The target is a PaaI family thioesterase from Pseudomonadota.

Target sequence: MDRPVPPEGWKAMEFPGLIGRLGPLLSQRNGDGWRYGLVVEPMHTNVLGIVHGGTLMTLLDQTATLEAVWRTRERSIVTISMTTRFLGAGRLGDLLVGEGRLTKVTRSLIFLEAAISAGGEPVADASVIMKRTGTGGKE

Starting minibinder: SRVEEAARRLAAQANGRKEEIAHAILFMTRKELEEEYGLTGYDRDERFDLADLQLELASRVEALRAQ

In silico complex, binder last:
């Protein structure tokens, strides 16, 4: 299977499961952190030809997850709440850009804001709460 | 340790891009760690699980950035 060449300045990431099927998810250094990308293909769109809300929610969740892991170094986390606003249309061929921001960490919870843009214009955002599972090296 | 050896090898491959490699390690699949870097849970002296290995490797690769 040929993978598309990432846009200039972006690197493809390998993920199993849903993200791998929708991907490749892209990453790019952004200051002292990271931003993530997804090039819109037909599979990402709804019957109207614009990016499906489910695709946007998946990208928001993944963006928040990756930001949480990068900032906290905790890989054992699950999303327990995501409140999403759909602000604009993404279209076939767009590069969707996701950015996350860690807002608070407690003993068991991680709070983040995540946003998606296309061409610099807002497409969606979310407030996200993740729970640390604390598995301690099991599995 | 094997983890320290792997971190040095990965850092040497980074060509000054140690942060990018550290980021990638945090999200590597089991396949990538085992097949491309020779790191297996069965071969390691320290008996890390996969998640602990990824965190330790990423931390050590990033720390070598300061050198």

All structures and binding outcomes here are computed predictions, and none has been tested by experiment.

The first trial makes E19L/F27Y in the second helix of the starting binder, which is our baseline and has no reliably modeled position on the target. What happens to predicted binding? It goes down. The variant cannot be placed reliably either, so contacts cannot tell us whether the lost charge or the added hydroxyl matters.

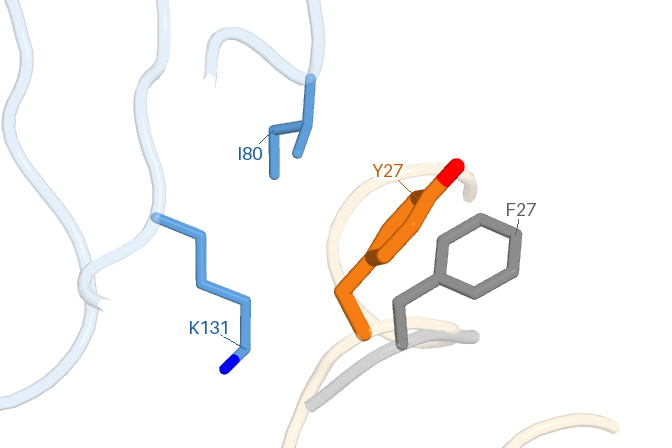
F27Y near target I80 and K131, with the old binder overlaid on the new pose, the old side chain in gray, the new one in orange and target residues in blue. These views use one predicted model apiece and draw its polar contacts as dashes; only those that persist from model to model count as bonds in the text.

F27Y/Q54E pairs the same tyrosine with a new negative charge in the binder's fourth helix. Is this variant predicted to be worse at binding than the baseline? Yes, worse. Its placement is uncertain, and although F27Y is common to both losses, it has not been tried alone.

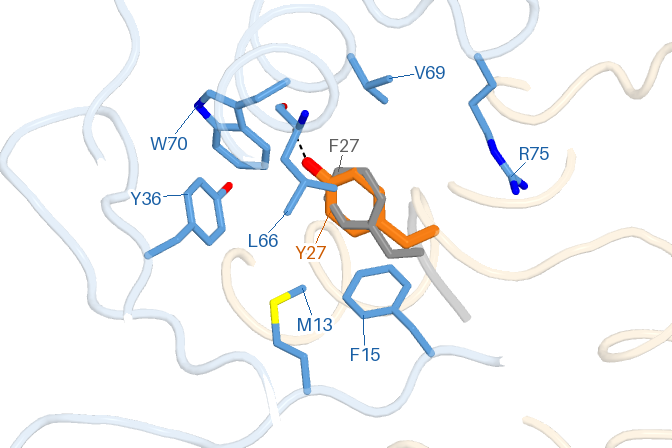
F27Y with target M13, F15, Y36, L66, V69, W70 and R75.

A24T/F27K puts a branched polar residue and a positive charge in the second helix. Pick the right word for its modeled binding: stronger or weaker? Weaker. No dependable pose emerges, though losing an aromatic ring or introducing threonine, a poorer helix former than alanine, could be costly.

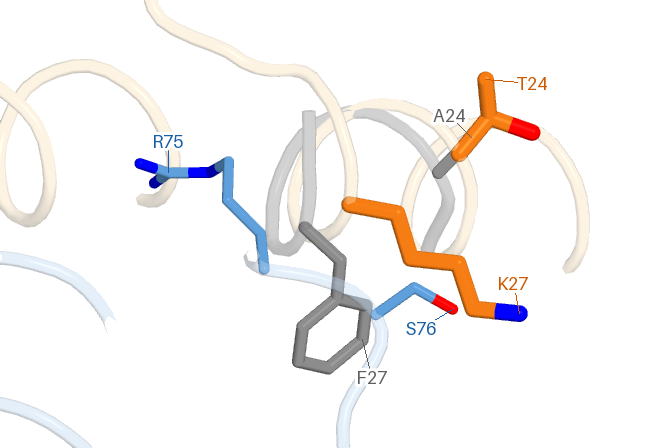
A24T/F27K near target R75 and S76, with the old binder overlaid on the new pose.

A22S adds a hydroxyl to a small side chain in the same helix. Can you tell whether it loses or gains predicted affinity? It loses affinity. There are no trustworthy contacts to consult, but serine's greater polarity and weaker preference for helices are possible causes.

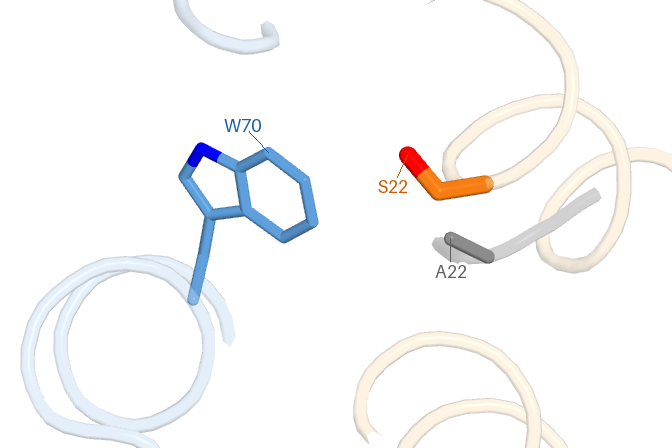
A22S beside target W70.

N15G/D52E removes a side chain from a binder loop and lengthens an acidic one in the fourth helix. Before it goes on an order sheet, should we expect it to hurt binding? No, it is essentially neutral in the prediction. The binder's position remains unresolved, and neither mutation is kept.

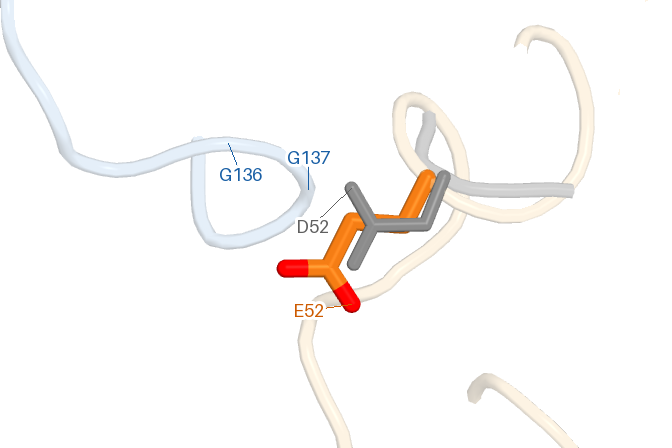
D52E near target G136 and G137.

L55W replaces a leucine in the fourth helix with a much bulkier aromatic residue. Briefly, what does that do to computed binding? It impairs it. Without a reliable pose, the cause remains open.

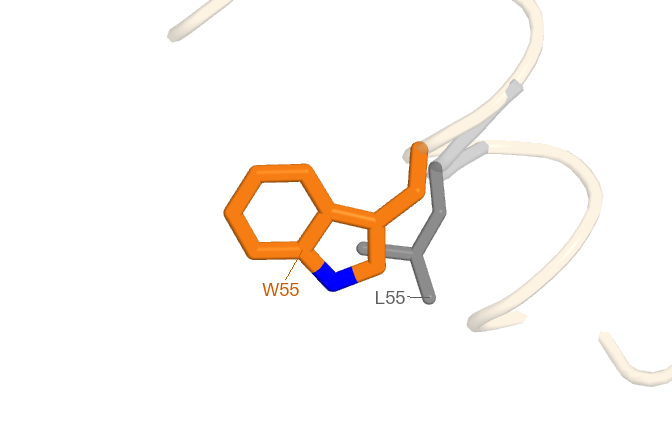
L55W, with the old binder overlaid on the new pose and no target residue close enough to draw.

L26K exchanges a hydrophobic side chain in the second helix for a charged one. What happens to predicted binding? It falls. The position may prefer a nonpolar residue, but the complex is too uncertain to show why. The starting design is still the baseline.

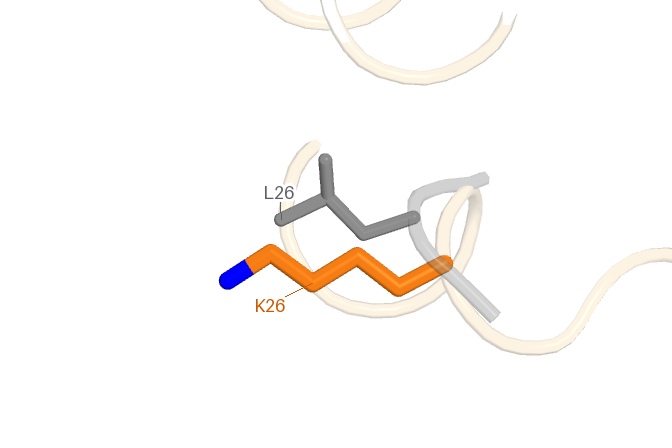
L26K, with the old binder overlaid on the new pose and no target residue within drawing range.

E19D/E32T shortens an acidic side chain in the second helix and removes a charge from the third. Is it predicted to bind worse than the baseline? No, better, and both mutations are carried forward. The binder now has a credible pose, in which its D19 lies against target R29 and W70 and forms a salt bridge, a pairing of opposite charges, with R29. Binder T32 makes no consistent contact. That suggests D19 is the useful change, although the pair does not isolate it.

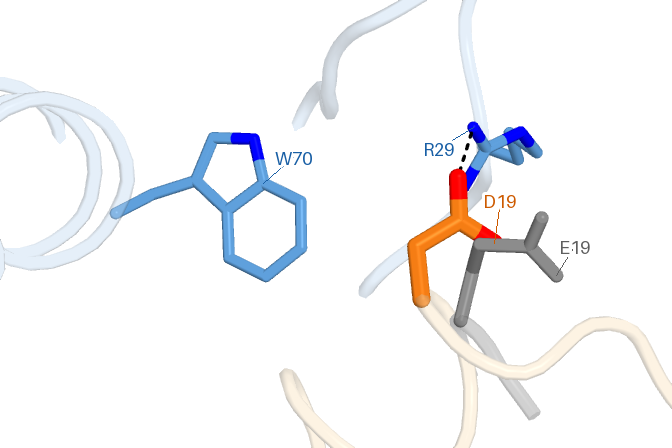
E19D with target R29 and W70.

E20D/T32E shortens binder E20, which rests against target W34, and restores glutamate at position 32. Is modeled binding stronger or weaker? Much weaker, and the pose becomes uncertain again. Aspartate may be too short to lie well against the tryptophan ring, but either mutation could contribute.

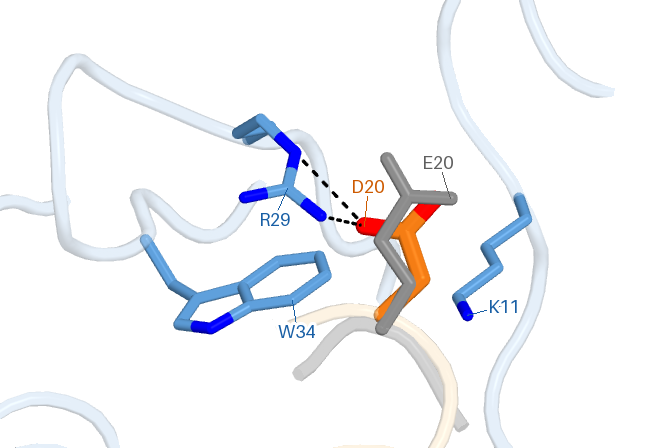
E20D with target K11, R29 and W34.

Q54L replaces a binder glutamine that hydrogen-bonds to target R75 with a nonpolar leucine. Would you say it loses or gains predicted affinity? It gains a great deal, and becomes the baseline. L54 itself has no lasting contact with the target, but the binder shifts. Its M28 now meets target M13, and its R44 lies against target R75 and hydrogen-bonds to that residue's backbone.

Binder R17 also moves away from the like charge of target R29, while binder L26 and A51 lose touch with target R73 and R75, respectively. The benefit therefore seems indirect: leucine may stabilize the fourth helix or its packing, favoring a better seat on the target.

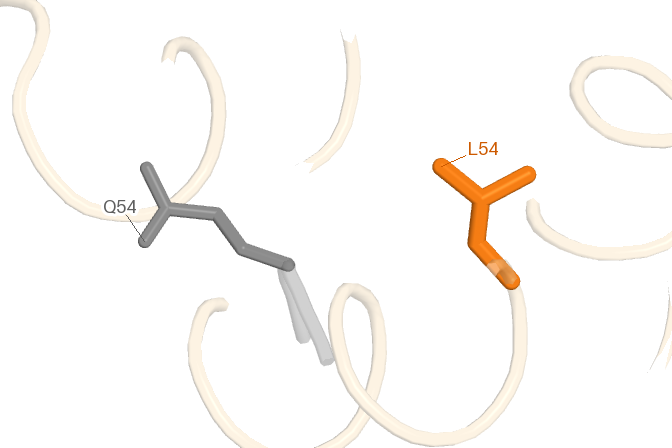
Q54L, with the old binder overlaid on the new pose and no target residue near enough to show.

E20D now comes alone, on a baseline where binder E20 both touches target W34 and forms a salt bridge with target R29. If you were about to order it, would you expect binding to suffer? Yes, predicted binding suffers badly, and the binder can no longer be placed with confidence. Since the charge is unchanged, glutamate's extra reach or its greater preference for helices probably matters.

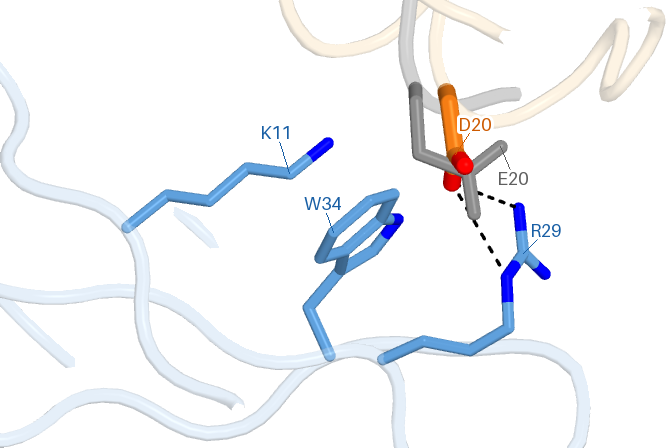
E20D beside target K11, R29 and W34.

R44H/L55H puts histidines in place of binder R44, which holds the backbone of target R75, and L55, which only grazes target R73. In short, what is the effect on computed binding? It is severely impaired. No reliable pose remains. Losing arginine's long reach is a plausible cause, though L55H could also disturb the fourth helix.

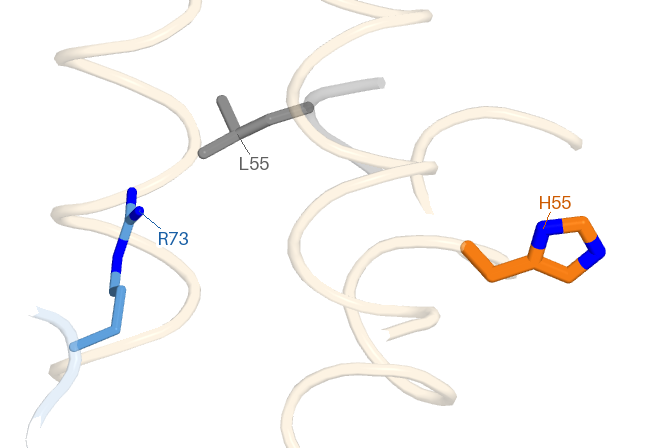
L55H near target R73, with the variant overlaid on the earlier design's pose.

R44W/F48Y changes that same arginine along with binder F48, which sits against target V69, R73 and R75. What happens to predicted binding? It goes down. Y48 keeps those neighbors, but W44 finds no steady partner. Binder D45 also loses its backbone hydrogen bond with target R75, and binder H23 leaves target M13. A looser hold on the R75 loop may explain the loss, without clearing the tyrosine of blame.

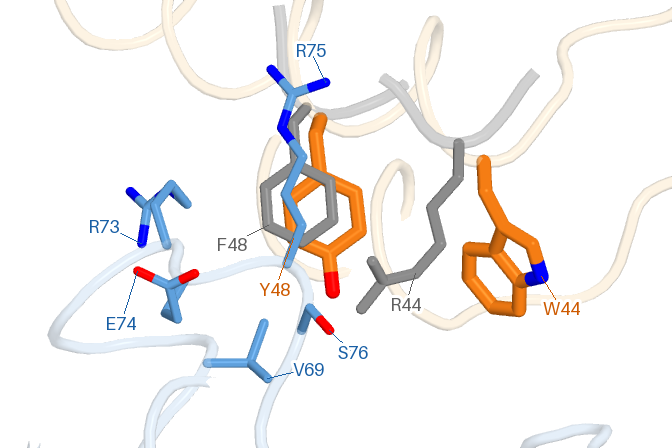
R44W/F48Y with target V69, R73, E74, R75 and S76.

D45R/L55I reverses the charge of binder D45, which has a salt bridge and a backbone hydrogen bond with target R75, and reshapes the peripheral L55. Is modeled binding worse than the baseline's? No, they are comparable, and the baseline stays. R45 only brushes target R75, and I55 only brushes R73. Binder F27 and R44 lose their packing against target F15 and R75, respectively, but binder L26 and D52 settle against target R73, which may compensate.

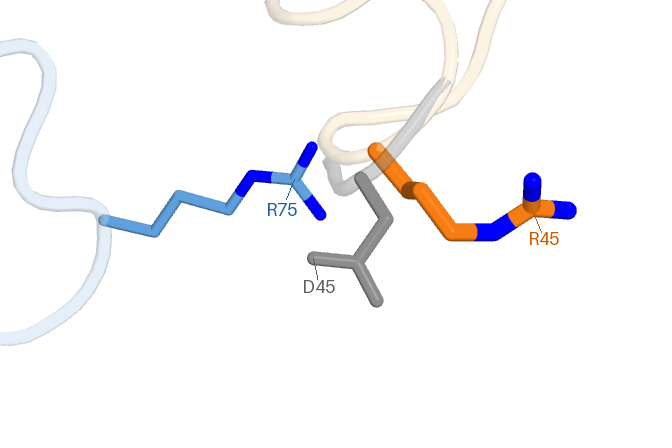
D45R beside target R75.

H23Y/R44E reverses the charge of binder R44, next to target R75, and enlarges binder H23, which nestles among target M13, W34, Y36 and W70 and hydrogen-bonds to Y36. Which word fits its predicted binding, stronger or weaker? Weaker, by a wide margin, with no dependable pose. Tyrosine may crowd the aromatic pocket, and a glutamate side chain cannot donate arginine's hydrogen bond. Their separate costs are unknown here.

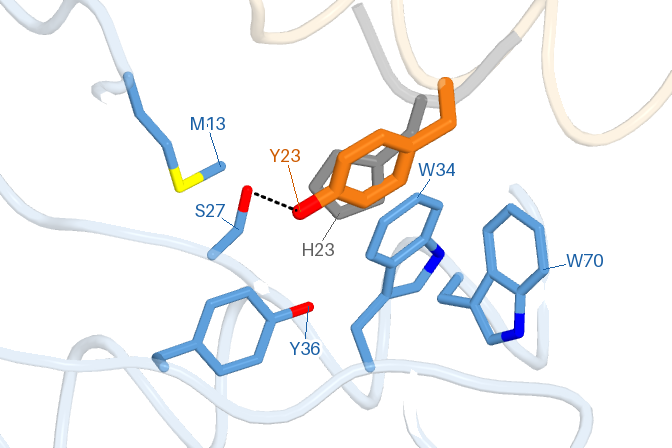
H23Y with target M13, S27, W34, Y36 and W70.

E20D/R44H alters the binder's links to target R29 and W34 at one position and to target R75 at the other. Could you say whether it loses or gains computed affinity? It loses heavily. D20 still touches W34 but lacks the salt bridge to R29. H44 lies against target R75 and S76, hydrogen-bonding to S76 in place of the R75 backbone, and binder T29 parts from target E14. E20D was very costly alone, so it could account for much of this.

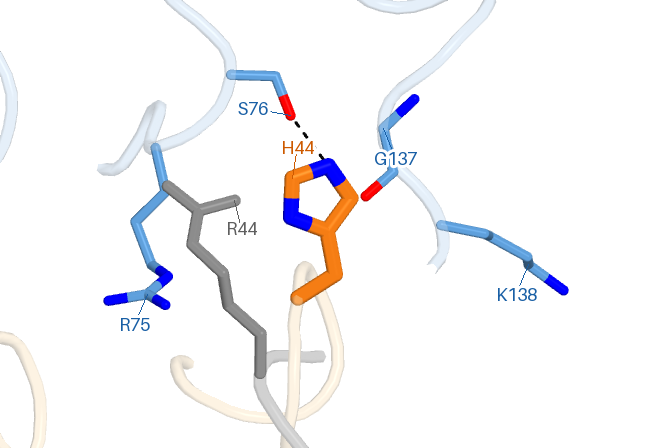
R44H with target R75, S76, G137 and K138.

M28G/T32E removes the side chain of binder loop residue M28, which touches target M13, and replaces T32, which in this baseline hydrogen-bonds to target E14. Before ordering it, should we expect harm to binding? No, it is predicted to help, and both mutations join the baseline. E32 forms a salt bridge with target K11, while G28 makes only glancing contact with E14.

Nearby, binder F27 gains a hydrogen bond from backbone to backbone with target E14, and binder T29 settles against target A12 and M13. Binder H23 loses contact with target M13, as does F48 with target R73. Glycine's flexibility may let the two loops fit more closely, with the new charge pair helping, but neither mutation can claim the credit alone.

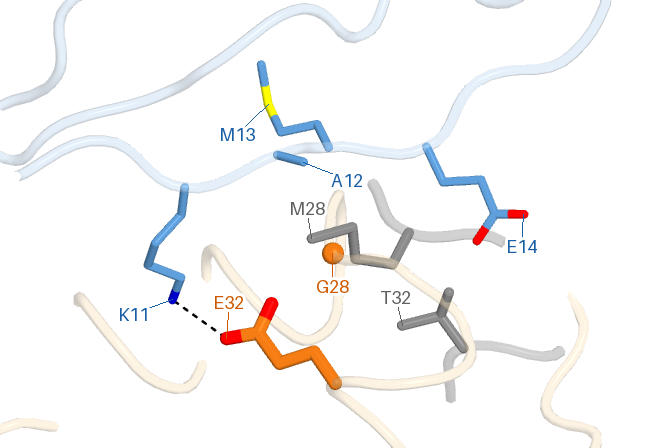
M28G/T32E with target K11, A12, M13 and E14.

R44E, now by itself, replaces the binder arginine that lies along target R75 and bonds to its backbone. Briefly, how does it affect modeled binding? It impairs it. E44 still touches R75 and has a backbone hydrogen bond with it. Farther away, binder F27 loses its links to target E14 and F15, and binder T29 leaves target A12, although binder H23 regains target M13 and binder L26 and F48 meet target R73. An acid beside R75 looks attractive, but arginine seems to support a better fit across the whole interface.

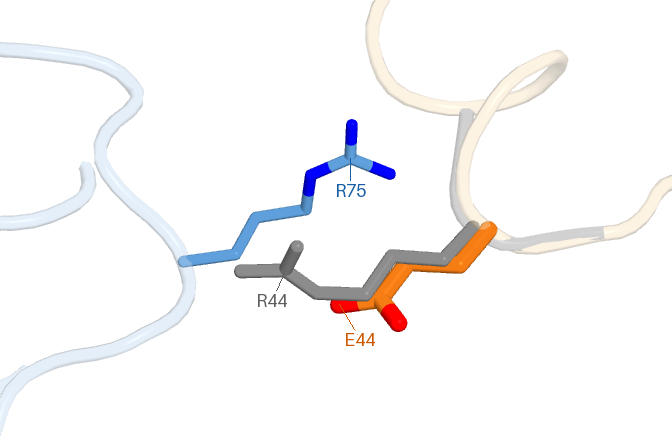
R44E near target R75, with the old binder overlaid on the new pose.

D19S/D52S removes the binder acids that pair with target R29, at position 19, and with target R73 and R75, at position 52. What happens to predicted binding? It drops. S19 keeps the contact with target W70 and S52 hardly reaches R73. The missing salt bridges are the likely reason, though the share of each position is unknown.

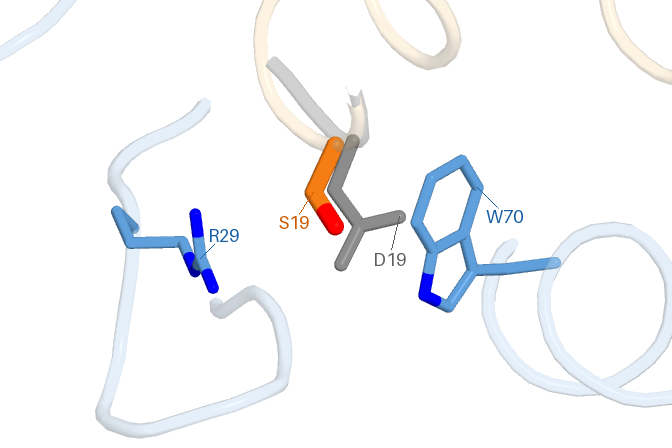
D19S with target R29 and W70.

The best design overall carries E19D/M28G/Q54L, with position 32 back at its original glutamate. It has a confidently modeled interface and is predicted to bind far better than the start.

Final sequence: SRVEEAARRLAAQANGRKDEIAHAILFGTRKELEEEYGLTGYDRDERFDLADLLLELASRVEALRAQ

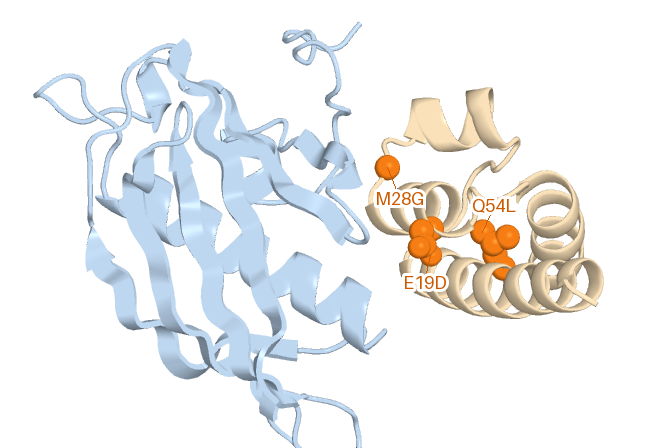
The whole final complex, with the target in pale blue, the binder in pale orange and side chains that differ from the start as orange spheres.

For this target, the predictions favor a binder with a largely nonpolar center flanked by acids. In the center, binder A22 and L26 rest on target W70, F27 covers target M13, F15, L66 and V69, and F48 meets target V69 and R75. Binder H23 supplies a compact, hydrogen-bonding ring among target W34, Y36 and W70. Around these, a short aspartate at binder position 19 and a longer glutamate at 20 pair with target R29, binder E32 pairs with target K11, and binder D45, D49 and D52 face the target loop bearing R73 and R75, though D45 appears replaceable. The predictions also favor arginine at binder position 44 to hold that loop's backbone, leucine at 54 despite its lack of steady target contact, and glycine at 28 when accompanied by E32.

The clearest binder changes to avoid, each unfavorable on its own in the predictions, are shortening E20, reversing the charge of R44 and, at least in the starting design, A22S, L26K and L55W. Replacing F27, enlarging H23 and stripping the acids from positions 19 and 52 also look unfavorable, though that evidence comes only from paired mutations.